Student: A loop proline, with a leucine and another proline right behind it, marks this site on a polyketide cyclase from Dyella.

The target is: MLSVSEAAELNVPADVVWKTLGDFGAADRYLDVVERCELRHHGSSVERLLHLRGGGLVHERLVQDCPHDRALRYTIVDSPLPVADYVSTLRVDALDGERCRVSWSATFDPDGAAEEQARDAVAAIYRMGFDGLRRLHAT

The starting nanobody, numbered sequentially like the target, is: DVQLQASGGGSVQAGGSLRLSCVASQNISGIAVLGWYRQVPGSQRERVALIFLGMLFYAGSVEGRFTISRDNAKNSIYLQMNNLKPEDSAVYYCRAELRRVYWGQGTQVTVSS

Tutor: That is the target's Pro80, followed by Leu81 and Pro82. The site also includes a stretch from Gly54 to Gly56 and a helix bearing Gln117 and Ala121. All structures and binding outcomes here are computational estimates, and none has been measured.

Student: The starting design is our template. Its CDR3 Leu98 grazes the target's Gly55 and Gly56. What does L98R do?

Tutor: The mutant is predicted to bind worse, and no reliable pose emerges. Those glycines offer no charged partner, which may make arginine a poor fit.

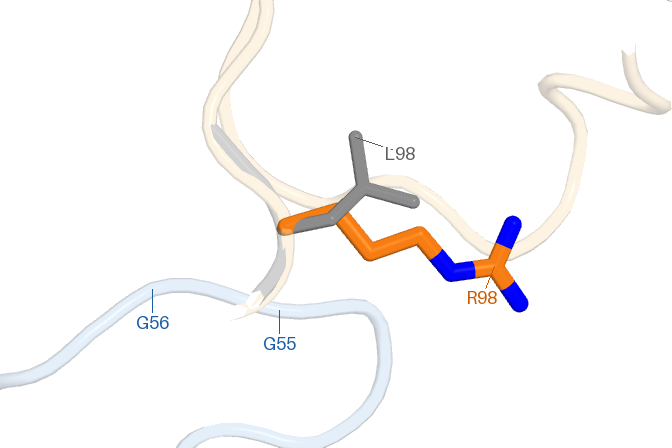
L98R on the earlier pose near target Gly55 and Gly56, with the old side chain gray, the new orange and the target blue. Here and below, any dashes link polar atoms that lie close in one sampled model; a bond that most other predictions lack is treated as absent in the text.

Student: The binder's Val33, in CDR1, rests on the target's Pro80. What about V33M?

Tutor: Predicted affinity is far lower. The binding arrangement becomes uncertain, perhaps because methionine is too long for the space beside the proline.

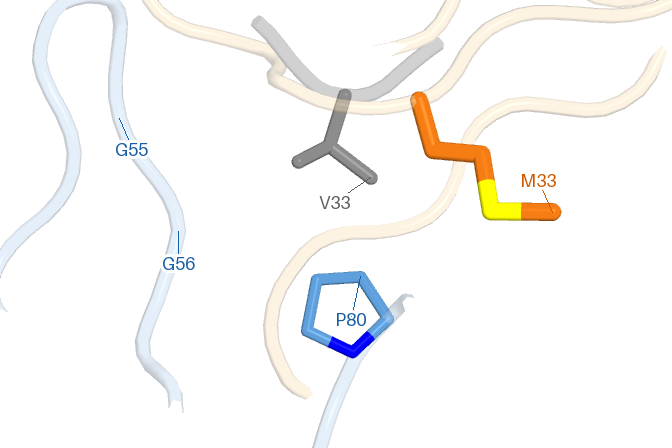
V33M with target Gly55, Gly56 and Pro80.

Student: Ile31 in CDR1 just brushes the target's Gly54. And I31V?

Tutor: It is predicted to bind better and becomes the template. Valine, one carbon smaller, makes the same faint contact, so the contacts don't explain the gain.

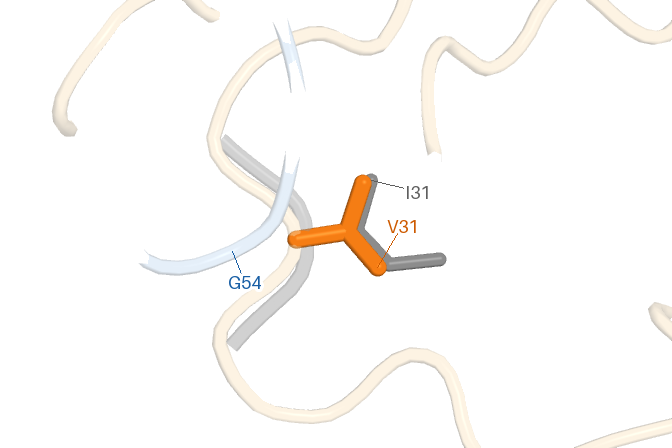
I31V beside target Gly54.

Student: Its neighbor Gly30 lightly touches the target's Arg53 and Gly54. How does G30I fare?

Tutor: Predicted binding is greatly reduced, with no dependable pose. Glycine allows backbone angles that a branched residue resists, and CDR1 may need them.

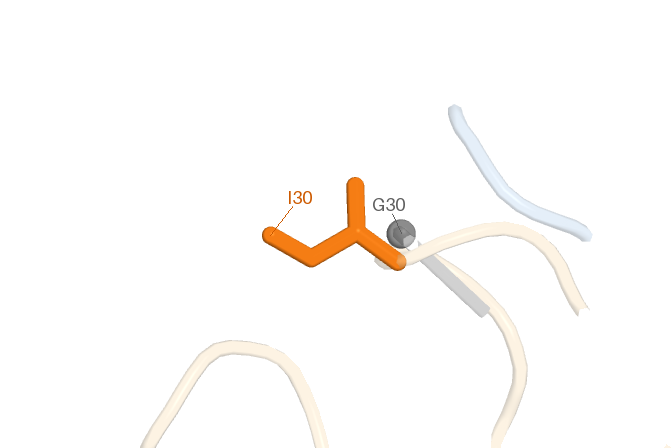
G30I placed on the earlier pose, with no target residue near enough to draw.

Student: The backbone of Ala32 in CDR1 hydrogen-bonds to that of the target's Gly54. What happens with A32G?

Tutor: The mutant is predicted to bind much more weakly. That bond disappears, leaving a glancing contact, although the binder's Arg47 gains one to the backbone of the target's Pro80. A small side chain probably helps hold the loop in position.

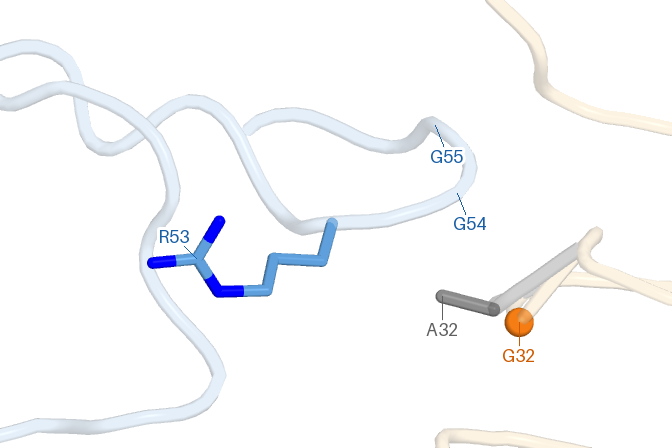
A32G with target Arg53, Gly54 and Gly55.

Student: Back at the binder's Gly30, on the fringe of the target's Arg53 and Gly54, what does G30P give?

Tutor: A strongly negative predicted effect, and no trustworthy pose. Proline's ring restricts the backbone, possibly ruling out the shape that glycine adopts.

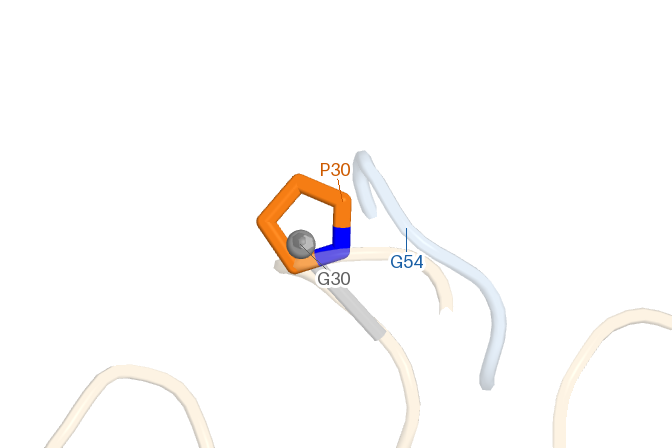
G30P overlaid on the earlier pose near target Gly54.

Student: Phe52 in CDR2 lies against the target's Leu52, Pro80 and Leu81. What about F52W?

Tutor: It is predicted to bind far worse. The complex cannot be placed with confidence. Tryptophan is also aromatic, but its double ring may overfill this hydrophobic patch.

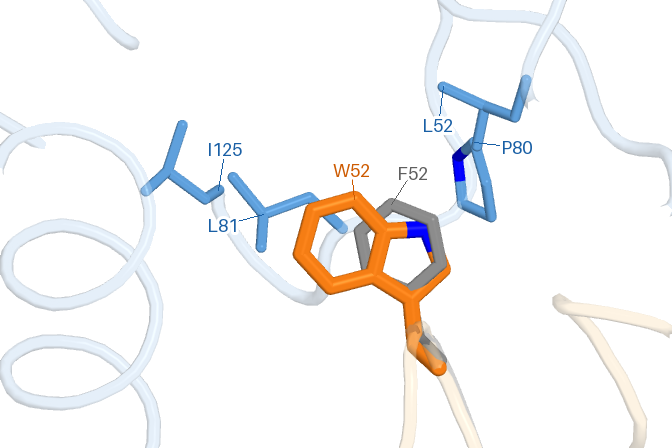
F52W among target Leu52, Pro80, Leu81 and Ile125.

Student: Glu97 in CDR3 leans on the target's Gly56. How does E97S do?

Tutor: Predicted affinity drops sharply. Serine loses Gly56 and only skims the target's Gly54. Glutamate shows no salt bridge to the target, so its reach may be what matters.

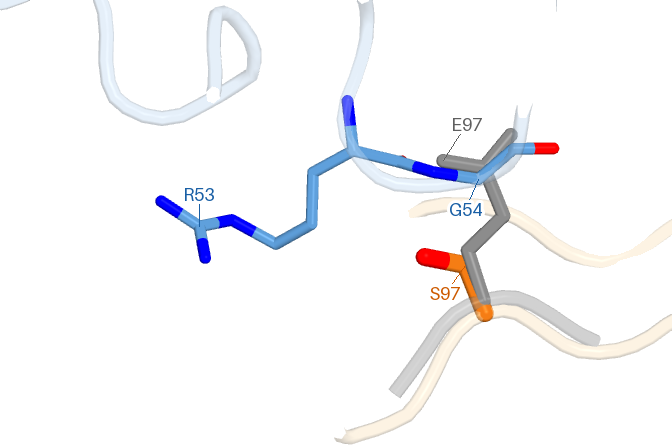
E97S near target Arg53 and Gly54, with the old binder laid onto the new pose.

Student: What if the binder's Gly30, with its light touch on the target's Arg53 and Gly54, takes the mutation G30L?

Tutor: Predicted binding is much reduced. Leucine keeps both faint contacts and adds none. Three quite different replacements now suggest that the loop depends on glycine's freedom.

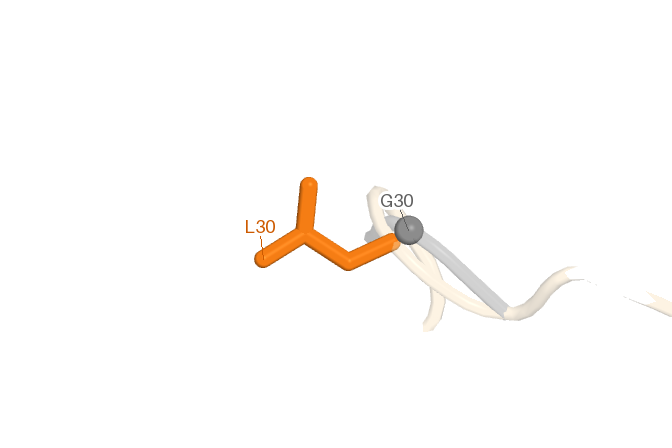
G30L, with no target residue close enough to show.

Student: And F52M, replacing the binder's ring that meets the target's Leu52, Pro80 and Leu81?

Tutor: That mutant is predicted to bind far more weakly. Methionine holds Pro80 and Leu81 but loses Leu52, and a backbone hydrogen bond gained between the binder's Tyr58 and the target's Gln117 doesn't compensate. Phenylalanine seems sized to span the patch without crowding it.

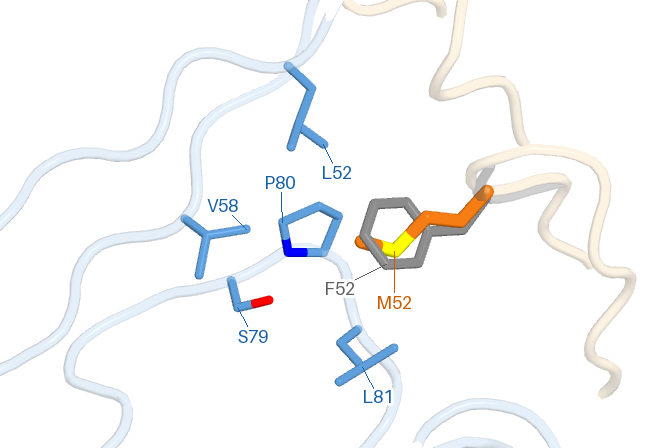
F52M with target Leu52, Val58, Ser79, Pro80 and Leu81.

Student: Phe57 in CDR2 contacts the target's Pro82, Ala113, Gln117 and Ala121. What does F57S do?

Tutor: The predicted effect is severely negative, and the pose is unresolved. A small polar serine presumably cannot bridge the loops and helix as the ring does.

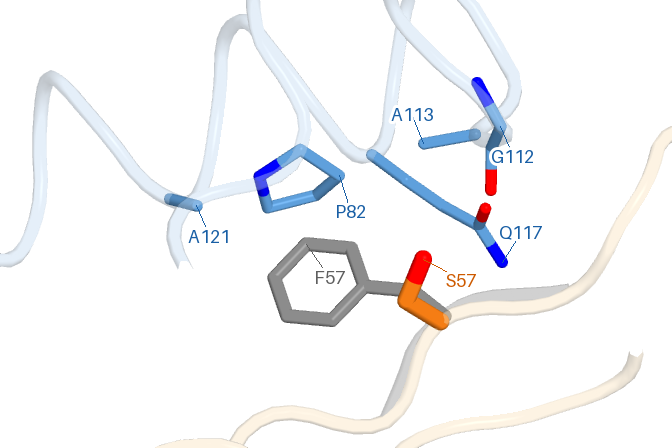
F57S on the earlier pose with target Pro82, Gly112, Ala113, Gln117 and Ala121.

Student: Leu50 in CDR2 sits against the target's Pro82. What about L50E?

Tutor: Predicted affinity is much lower, without a credible pose. Pressing a carboxylate against a nonpolar ring would likely strip away its water and offer little in return.

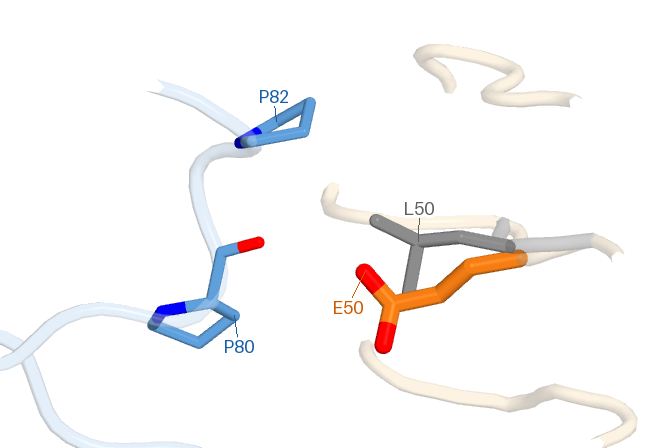
L50E superimposed on the earlier pose near target Pro80 and Pro82.

Student: Leu53 in CDR2 touches the target's own Val33. How does L53T fare?

Tutor: It is predicted to bind much worse. Threonine still reaches that valine, and the binder's Arg47 gains a hydrogen bond to the backbone of the target's Pro80. The contacts leave the loss unexplained, though a shorter, more polar residue may cover valine less well.

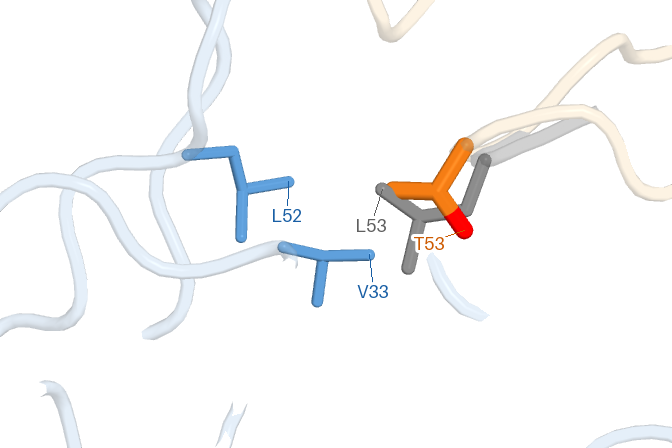
L53T with target Val33 and Leu52.

Student: Returning to the binder's Phe57, against the target's Pro82, Ala113, Gln117 and Ala121, what comes of F57Y?

Tutor: Predicted binding falls steeply, and no convincing pose remains. Only a hydroxyl is added, so I infer that this spot has little room for it, or no partner to bond with it.

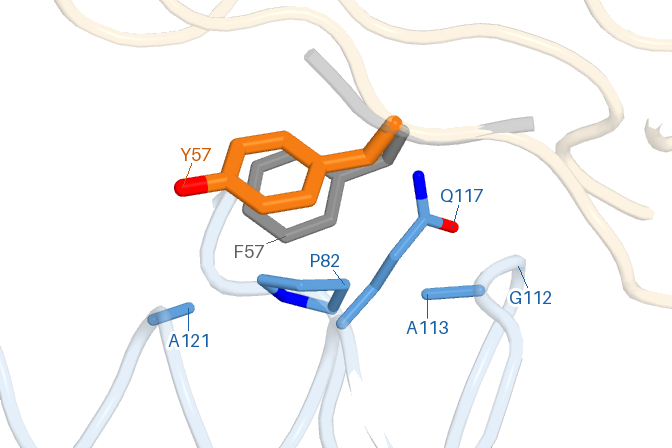
F57Y set on the earlier pose with target Pro82, Gly112, Ala113, Gln117 and Ala121.

Student: The template's Val31 makes marginal contact with the target's Gly54. And V31S?

Tutor: The mutant is predicted to bind much more weakly. That marginal contact persists, and the binder's Ala32 now meets the target's Leu52. Since valine outdoes both isoleucine and serine, a compact nonpolar residue may best support the loop.

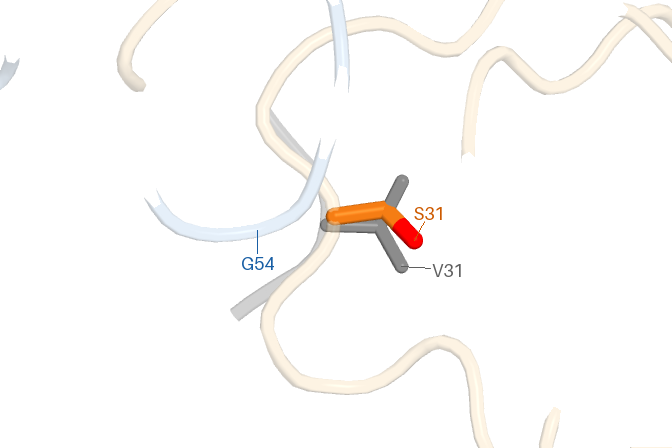
V31S beside target Gly54.

Student: What does V33I do where the binder's valine meets the target's Pro80?

Tutor: Predicted affinity is far lower. Isoleucine keeps Pro80 and adds the target's Leu52 and Gly56. However, the binder's Arg47 loses its hydrogen bond to the backbone of the target's Asp111, and the binder's Leu50 leaves Pro82. Extra bulk may shift the whole nanobody, trading distant contacts for local ones.

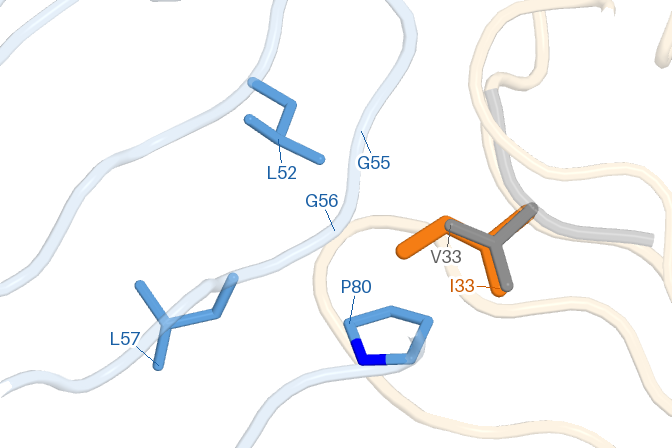
V33I with target Leu52, Gly55, Gly56, Leu57 and Pro80.

Student: The binder's Ala32 pairs with the target's Gly54, backbone to backbone. What about A32S?

Tutor: Predicted binding is improved, and this mutant becomes the template. Serine keeps the hydrogen bond and also nestles against Gly54. Its hydroxyl shows no bond of its own to the target, so a snugger fit is the likelier reason.

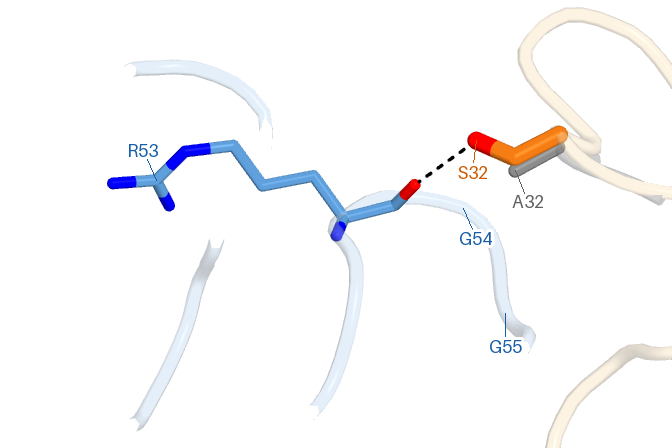
A32S with target Arg53, Gly54 and Gly55.

Student: Which design comes out best overall?

Tutor: The one carrying I31V and A32S. It is predicted to bind far more tightly than the start, with a confidently modelled interface.

Its sequence is: DVQLQASGGGSVQAGGSLRLSCVASQNISGVSVLGWYRQVPGSQRERVALIFLGMLFYAGSVEGRFTISRDNAKNSIYLQMNNLKPEDSAVYYCRAELRRVYWGQGTQVTVSS

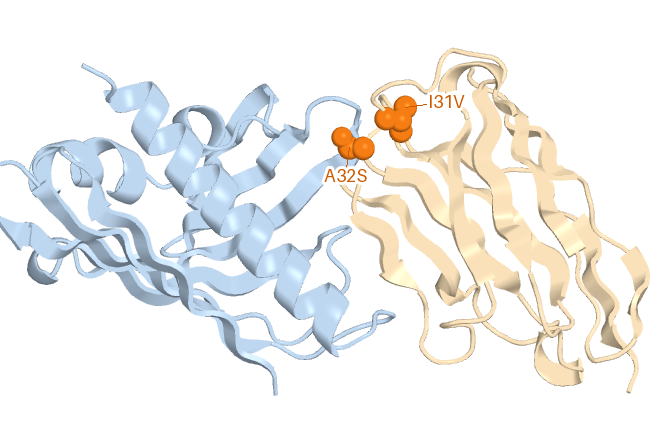
The final complex, with the target pale blue, the binder pale orange and the mutated side chains as orange spheres.

Student: So what does this target want from a binder?

Tutor: The predictions favor closely sized nonpolar side chains around the target's Pro80 to Pro82: the binder's Val33, Leu50, Phe52 and Phe57, the last also reaching the helix. Beside them, the binder's Leu53 covers the target's Val33. Near the target's Gly54, they favor small CDR1 residues: a flexible Gly30, a compact Val31 and a Ser32 that keeps the backbone hydrogen bond. In CDR3, they favor retaining the long Glu97 and the uncharged Leu98. The binder's Met55 on the target's Ala121, and its Arg47 bonded to Asp111, also belong to the interface, though neither is tested by mutation.

On the binder, the predictions argue against extra bulk at position 33, replacing Gly30, glycine at 32, and resizing either phenylalanine. They also disfavor making the nonpolar contacts polar or charged, even by a single hydroxyl on Phe57.